The target was a DOMON-like domain-containing protein from Sphingomonadales: MKPHPTTPPLDVSGISVTMMRLMGGELLLRYRINQAAKVVVPRGFAHRSEEDLWRRTCLEFFVYDQNGRYREFNFAPAGDWAAFKFASYRKRAGDYVPEVPPQIDFQRGPQVITVTVRLPARVLDGVSSASLCAVIEEEGGHHSLWSMAHRRDEPDFHDPMSFAIRFGSSAPAKPKEALQHA

The starting design was a 72-residue minibinder: GYYFRVKASLMSDKKLLKLINRLEDNGFDLIAVFYDEENGYYYLQVERDDDDDEDEDQIEADEKLIKSLIAQ

Computed backbone of the complex, before any changes:
């Protein structure tokens, strides 16, 4: 991932992301935050609080269909999550309720945070592109906004031109330099 | 970036997670893995951590290294 140039990190040196569509019907998302000693992770009993998730350290997953509709998933490392449907760019069309709740696994070492999210692979049904993003809060209230791609002068995770993971006929041909991936 | 395919029968979930670590240790990231149910392959999307890989000799060396890491 890359931080948006307007929101540089303090101590965080990088975020590695992997999306795995696995045999057996599982989707696995893995976020690894490097030099994460000062990353602020929210603690709380709120199972779902959509407004609080994106103000703190939050991991995000976007899936776009071919009709201009998309879904946004927000994951707190501590286990809270929210999911939304959009009829078009930033036009919210309500909540998305997955059949199985996202399963969030959080591990924190001295310098590394790893968050693994498990979803049914059918979340990708009819999906043409996807993106992984992150909001990182560091000590002192500093925020950095990370995406696989940034296309605009300001951070915009909802920009469909920033969705670097492609599916089906829009998937990149091999072998290819994918300038739009990161 | 680099794109590979492997037979899914040869690549367990545990092997995929270990491959992520080997790639990271060698200056790469595994960005995405796609199961193709019709053909029984995983398609693997791999990138270098930094942007200094523009030389044809380096690309050939990277491809050989990645193939070796996948095969382990």
């Amino acid at each position: 991932m890359k931080p948006h140039p307007t929101t540089p990190p303090l101590d965080v040196s990088g975020i590695s992301v992997t999306m795995m569509r696995l045999m057996g019907g599982e989707l696995l998302l893995r976020y690894r935050i490097n030099q994460a000693a000062k990353v602020v992770v929210p603690r709380g009993f709120a199972h779902r609080s959509e407004e609080d998730l994106w103000r703190r350290t939050c991991l995000e997953f976007f899936v776009y269909d071919q009709n201009g509709r998309y879904r946004e998933f927000n994951f707190a490392p501590a286990g809270d999550w929210a999911a939304f449907k959009f009829a078009s760019y930033r036009k919210r069309a309500g909540d998305y309720v997955p059949e199985v709740p996202p399963q969030i696994d959080f591990q924190r070492g001295p310098q590394v945070i790893t968050v693994t999210v498990r979803l049914p692979a059918r979340v990708l049904d009819g999906v043409s592109s996807a993106s992984l993003c992150a909001v990182i809060e560091e000590e002192g209230g500093h925020h950095s906004l990370w995406s696989m791609a940034h296309r605009r002068d300001e951070p915009d995770f909802h920009d469909p031109m920033s969705f670097a993971i492609r599916f089906g006929s829009s998937a990149p041909a091999k072998p290819k330099e994918a300038l739009q991936h990161a | 970036g680099y794109y590979f395919r492997v037979k899914a029968s040869l690549m367990s979930d545990k092997k995929l997670l270990k491959l992520i670590n080997r790639l990271e240790d060698n200056g790469f990231d595994l960005i995405a893995v796609f199961y193709d149910e019709e053909n029984g392959y995983y398609y693997l999307q791999v990138e270098r951590d930094d942007d200094d890989d523009e030389d044809e000799d380096q690309i050939e060396a990277d491809e050989k290294l990645i193939k070796s890491l996948i095969a382990q």

The site centered on a target strand running through Thr18, Met19, Met20 and Arg21, with which the binder's second strand paired through backbone hydrogen bonds. On the binder's first helix, Ile20 lay against target Thr18, Met20 and Arg30, and Glu24 formed salt bridges with target Arg30 and Arg32. All structures and changes in binding came from computation, not experiment. Each candidate was made from the template, meaning the best design so far, and every replacement was in the binder.

Candidate 1 was Phe34Asn + Tyr35Val + Tyr42Trp. On the second strand, Phe34 had touched target Met19 and Phe167, while Tyr35 had paired with the target backbone at Arg21 and covered Leu22 and Met23. Tyr42, on the third strand, had also contacted Leu22 and Met23. The combination was predicted to destabilize the complex. The binder shifted: Asn34 met target Pro172, Val35 kept only Met23, and Trp42 lay across Arg21 to Met23. Backbone bonds from binder positions 30, 31 and 35 disappeared, suggesting that disrupted strand pairing was the cost.

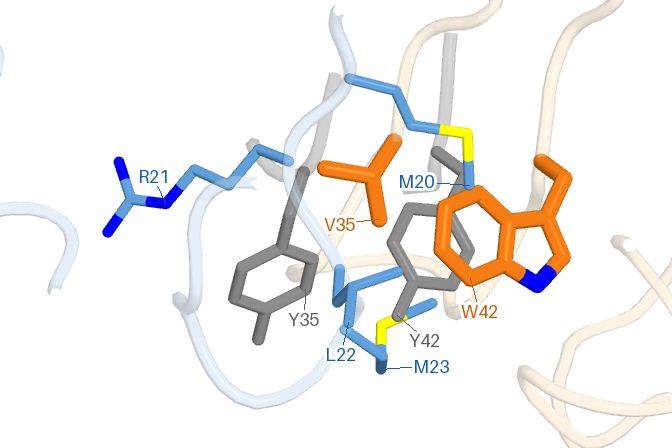
Tyr42Trp and Tyr35Val beside target Arg21, Leu22 and Met23, with old side chains gray, new ones orange and target residues blue. Here and below, any dashes link polar atoms that lie close in one sampled model; a bond that most other predictions lack is treated as absent in the text.

Candidate 2 carried Tyr3Leu + Ile31Met + Ala32Pro. Tyr3, on the first strand, had rested on Pro172 and Lys174 in the target's C-terminal tail. Ile31 had paired with target Met19, which Ala32 only grazed. Predicted binding was unchanged. Leu3 gained a backbone bond to target Lys176 and Pro32 met Ile165, but position 31 lost its pairing. Proline fits strands poorly and may have offset the gains.

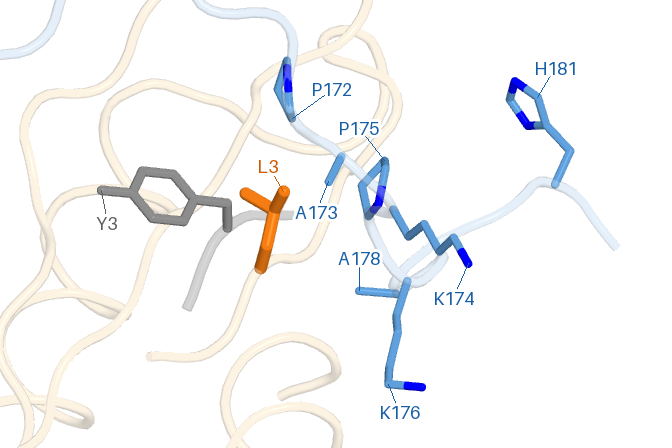
Tyr3Leu near target Pro172, Pro175 and Lys176.

Candidate 3 was Tyr2His + Asp29Leu + Ile31Val. Tyr2 had lacked a lasting target contact, Asp29 had brushed target Ser16, and Ile31 had paired with Met19. The set was computed to be neutral. Val31 preserved the pairing, as expected of a strand-friendly, β-branched residue. The binder shifted and Tyr3 bonded to the backbone of target Lys176, without evident benefit.

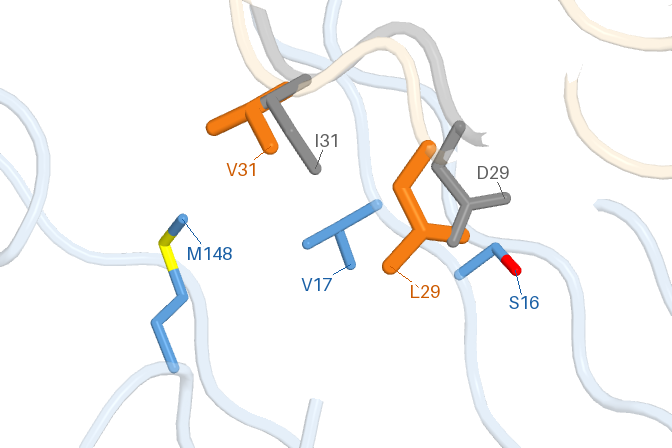
Ile31Val and Asp29Leu near target Ser16, Val17 and Met148.

Candidate 4 made a single replacement, Arg48Pro, at a third-strand position with no persistent target contact. It was predicted to stabilize the complex and became the template. Pro48 also stayed off the target, but the binder repositioned, with Tyr3 pairing with target Lys176 and Phe4 settling against Lys176 and Ala178. Proline may have acted indirectly by restricting the backbone. Similar tail contacts had appeared in neutral candidates, so they did not fully explain the gain.

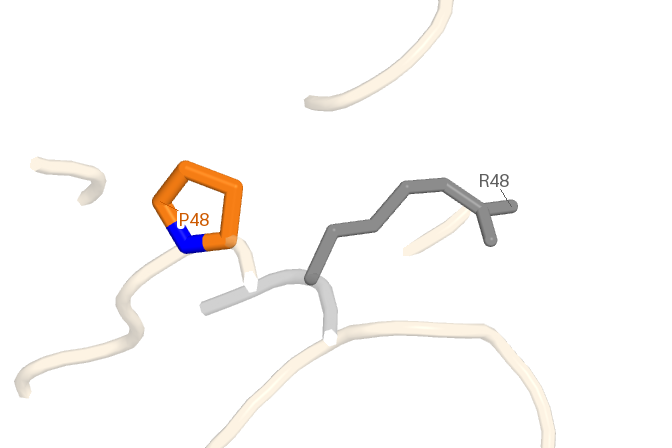
Arg48Pro, with no target residue near enough to be drawn.

Candidate 5 added Asn21Asp + Phe34Asp + Ile59Lys. Asn21, on the first helix, had just reached target Arg30 and Arg32. Phe34 had lain against target Met19, Ile165 and Phe167, and Ile59, on the second helix, had been outside the interface. Predicted binding was improved, and all three replacements entered the template. Asp21 formed a salt bridge with target Arg30, Asp34 formed one with Arg21 while still touching Phe167, and Lys59 remained uninvolved. Binder Leu16 and Leu17 also closed onto target Met20. Matching carboxylates to the arginines was the likely benefit, although no replacement was tested alone.

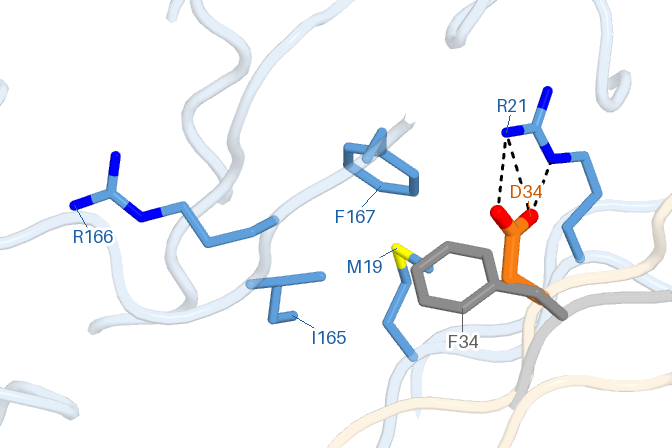
Phe34Asp among target Met19, Arg21 and Phe167.

Candidate 6 was Leu10Gln + Ile20Ser + Glu63Lys. The loop residue Leu10 had touched target Gln180 and Ala182, Ile20 had covered Thr18, Met20 and Arg30, and Glu63 had formed a salt bridge with Lys176. The computed effect was neutral. Gln10 only skimmed the tail and Lys63 lost the bridge, while Tyr3 lost its backbone pairing. Hydrogen bonds from Ser20 to target Thr18 and Arg30 perhaps compensated.

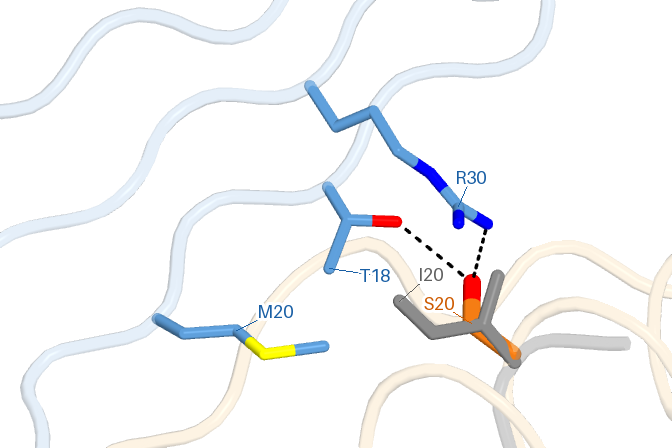
Ile20Ser facing target Thr18, Met20 and Arg30.

Candidate 7 tested Tyr3Leu alone. In the template, Tyr3 lay on target Pro172 and Pro175 and paired with Lys176. Predicted binding stayed about the same. Leucine kept all these contacts, which suggested that the aromatic ring was dispensable.

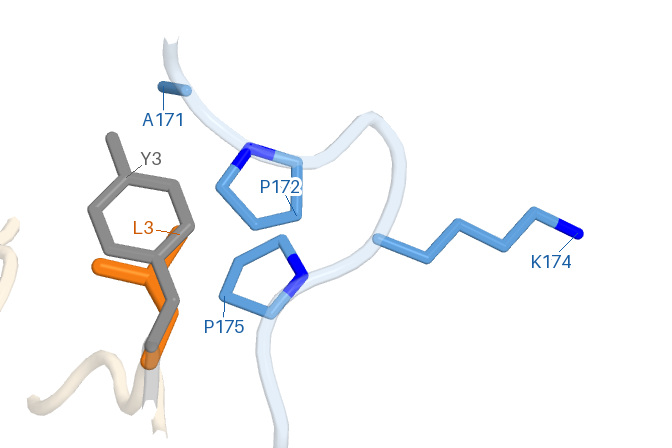
Tyr3Leu beside target Pro172 and Pro175.

Candidate 8 altered the second strand with Ile31Met + Ala32Phe + Tyr35Arg. The old side chains had touched, respectively, target Met148, Ile165, and Leu22 with Met23. The result was computed to be unfavorable. Met31 preserved its contacts and Phe32 spread onto target Met19 and Phe167, but Asp34 lost Phe167. Arg35 hydrogen-bonded to the backbone of target Leu22 and gave up the strand pairing with Arg21. Either that loss or crowding by Phe32 could have been responsible.

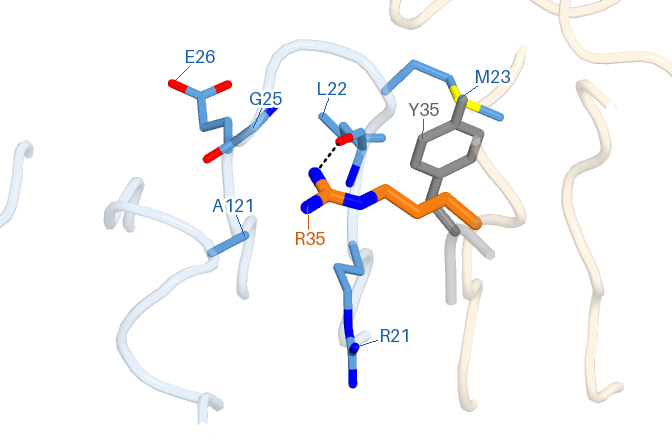
Tyr35Arg alongside target Arg21, Leu22 and Met23.

Candidate 9, Leu10Lys, replaced the loop residue resting on target Gln180 and Ala182. It was predicted neither to stabilize nor to destabilize the complex. Lys10 held no lasting contact, so packing at the tip of the tail probably contributed little.

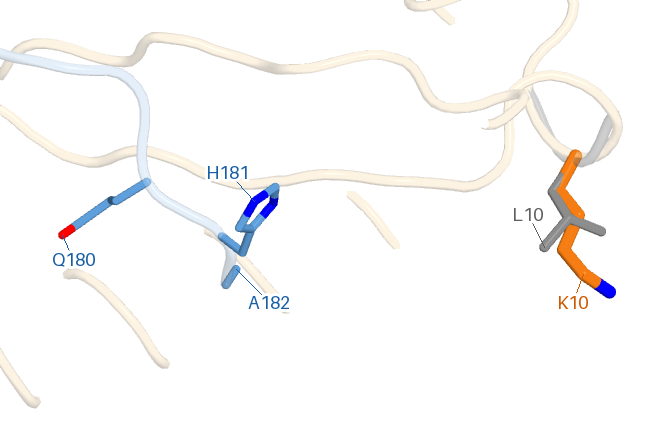
Leu10Lys near target Gln180, His181 and Ala182.

Candidate 10 was Tyr35Thr + Glu63Ile + Ile70Glu. Tyr35 had paired with target Arg21 and covered Leu22 and Met23. On the second helix, Glu63 had bridged to target Lys176 and Ile70 had touched Ala178. Predicted binding was greatly reduced. The binder shifted, and Thr35, though still hydrogen-bonded to Arg21, lost the backbone pairing and the Leu22 contact. Ile63 met target Leu179, while Glu70 came away from the target. Disturbing the strand and the tail together may have explained the size of the loss.

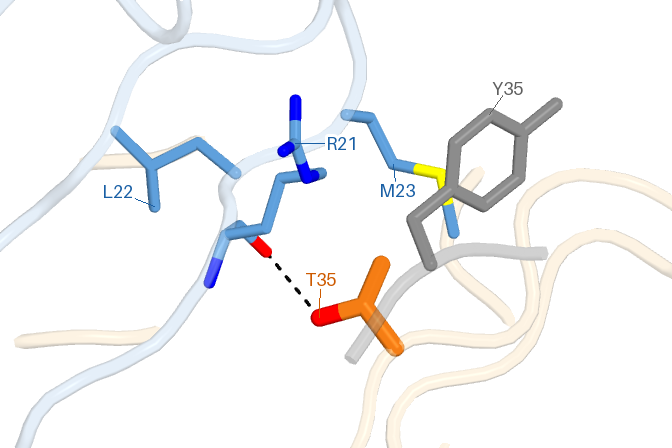
Tyr35Thr next to target Arg21, Leu22 and Met23.

Candidate 11 carried Arg5Gln + Lys15Ile + Leu16Lys. Arg5 had paired with the target backbone at Lys176 and Ala178 and formed a salt bridge with Glu177. Lys15 had grazed target Gln180, and Leu16 had touched Met20. The set was predicted to destabilize the complex strongly. Uncharged Gln5 lost the bridge and paired with target Leu179 instead. Ile15 brushed Ala182, and Lys16 kept Met20 while bonding to the Arg21 backbone. The altered tail pairing, the missing bridge and a charge beside nonpolar Met20 were all plausible causes.

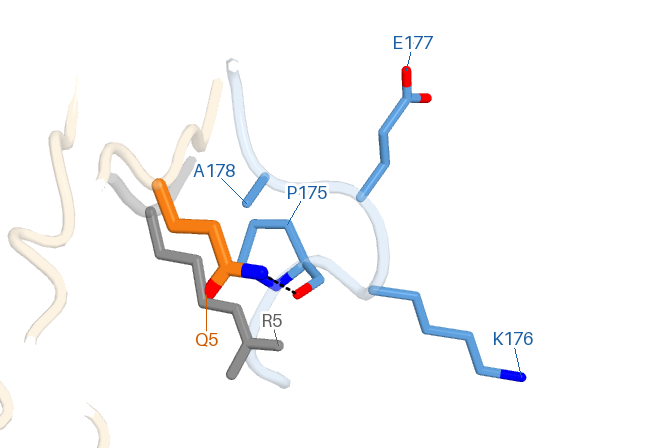
Arg5Gln along target Pro175 to Ala178.

Candidate 12 was Ile20Val + Tyr41Trp + Tyr43His. Ile20 had covered target Thr18, Met20 and Arg30. On the third strand, Tyr41 had skimmed target Glu177 and Tyr43 had rested on Pro175. Predicted binding was unchanged. The smaller Val20 and His43 loosened their contacts, whereas Trp41 lay against Glu177, possibly balancing them.

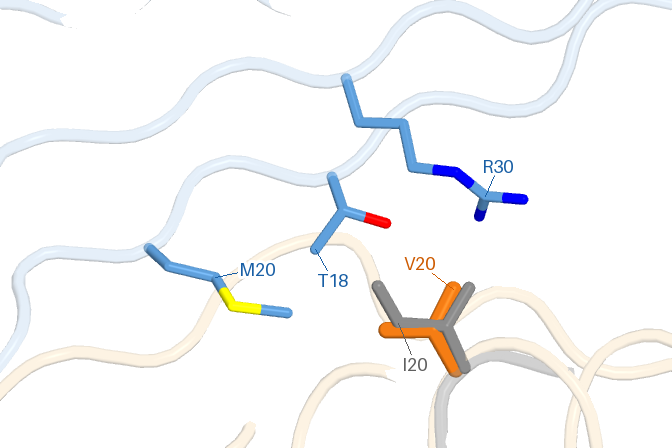
Ile20Val opposite target Thr18, Met20 and Arg30.

Candidate 13, Lys67Leu, replaced a second-helix side chain that had hydrogen-bonded to the backbone of target Glu177. It was computed to be neutral. Leu67 touched target Ala178 instead, apparently an even trade of polar for nonpolar contact, although binder Leu16 and Leu17 also left target Met20.

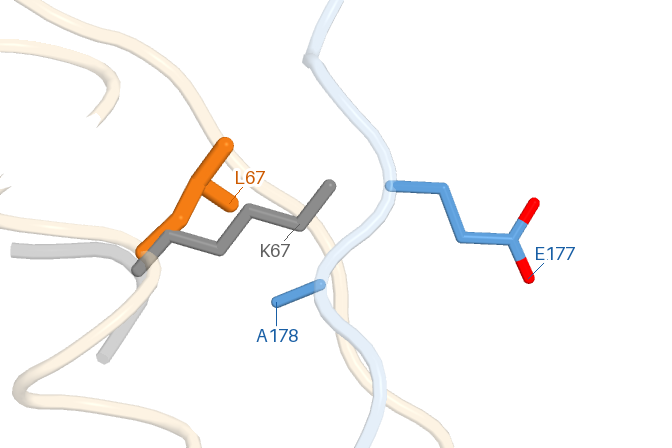
Lys67Leu by target Glu177 and Ala178.

Candidate 14 combined Leu10Gly + Ile20Ala + Ile31Tyr. Leu10 had touched the tip of the tail, Ile20 the patch around target Thr18, and Ile31 target Met148. Predicted binding was reduced. Gly10 and Ala20 kept only marginal contact, while Tyr31 retained its pairing and added target Val17. Binder Tyr42 lost target Leu22. Because other changes at positions 10 and 20 had been tolerated, lost packing there seemed an incomplete explanation, and glycine's flexibility or tyrosine's bulk may have contributed.

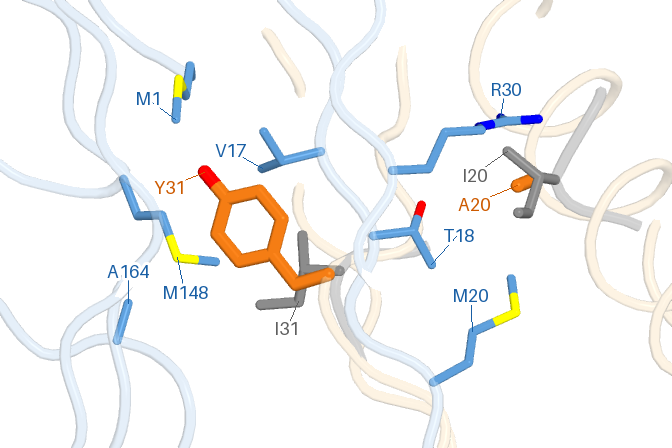
Ile31Tyr and Ile20Ala with target Val17, Thr18, Arg30 and Met148.

Candidate 15 was Asp29Glu, at a second-strand position that had only brushed target Ser16. The computed effect was negligible. The longer side chain lay against Ser16 and hydrogen-bonded to the target backbone at Met1 and Val17, perhaps merely replacing bonds to water.

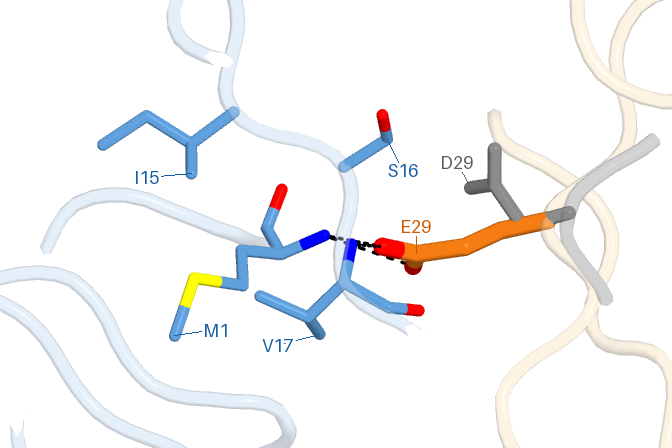
Asp29Glu near target Met1, Ser16 and Val17.

Candidate 16 was Lys15Arg + Asp57Glu + Lys67Ala. Lys15 had grazed target Gln180, Asp57 had been outside the interface, and Lys67 had bonded to target Glu177. Predicted binding held level. Arg15 skimmed target Leu179, and neither Glu57 nor Ala67 engaged the target, again suggesting that the Lys67 bond was expendable.

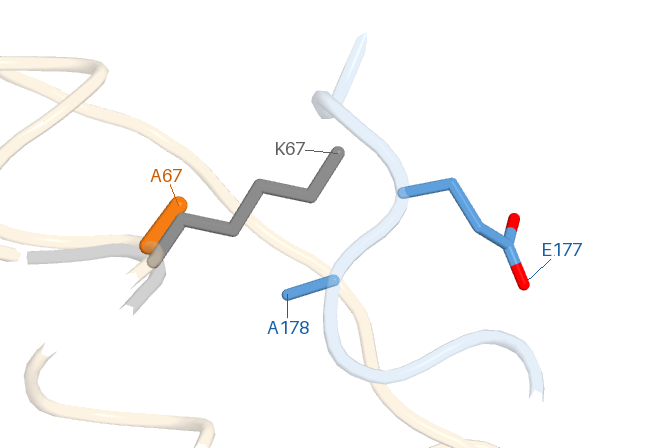
Lys67Ala by target Glu177 and Ala178.

Candidate 17, Glu24Asp, shortened a first-helix residue that had hydrogen-bonded to target Ser16 and bridged to Arg32. Predicted binding was unchanged. Asp24 kept both interactions, so the carboxylate appeared to matter more than its reach.

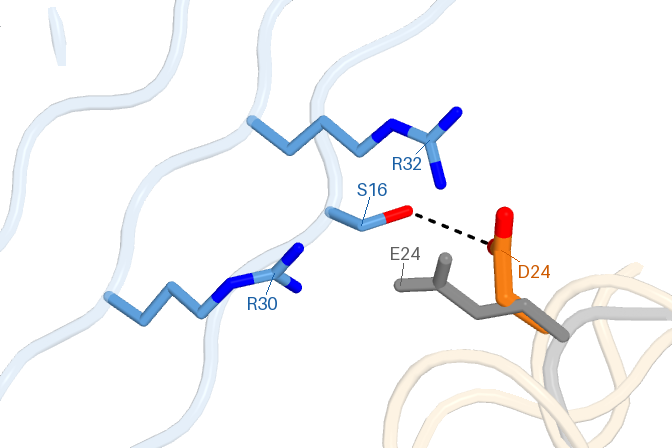
Glu24Asp facing target Ser16, Arg30 and Arg32.

The best design was candidate 5, carrying Asn21Asp + Phe34Asp + Arg48Pro + Ile59Lys. Its predicted binding was much improved over the start, and its interface was modelled with confidence.

Its sequence was: GYYFRVKASLMSDKKLLKLIDRLEDNGFDLIAVDYDEENGYYYLQVEPDDDDDEDEDQKEADEKLIKSLIAQ

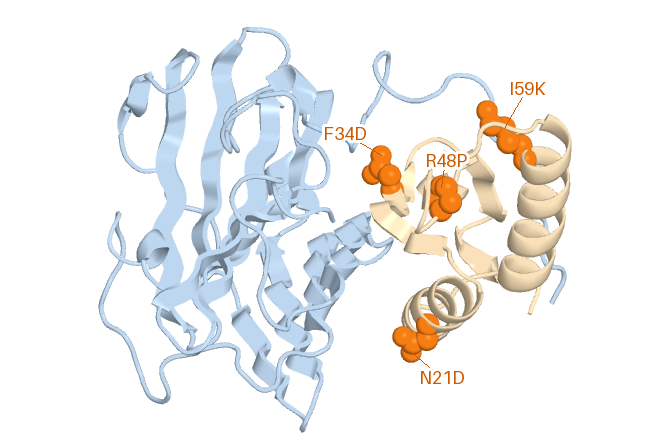
The whole final complex, with the target pale blue, the binder pale orange and side chains that differ from the start as orange spheres.

Overall, the predictions favored a binder whose residues 30 to 35 paired with target Thr18 to Arg21, with tyrosine at 35 covering Leu22 and Met23 and a medium-sized nonpolar residue at 31. They favored acidic side chains at binder positions 21, 24 and 34, facing target Arg30, Arg32 and Arg21 respectively, and proline at 48, away from the interface. Along the target's tail, the preferred design had Arg5 opposite Glu177, and either tyrosine or leucine served at position 3. Binder positions 29 and 67 were permissive. The changes to avoid were those that broke the central strand pairing or replaced Tyr35 or Arg5, with the caution that both residues were only ever changed alongside others.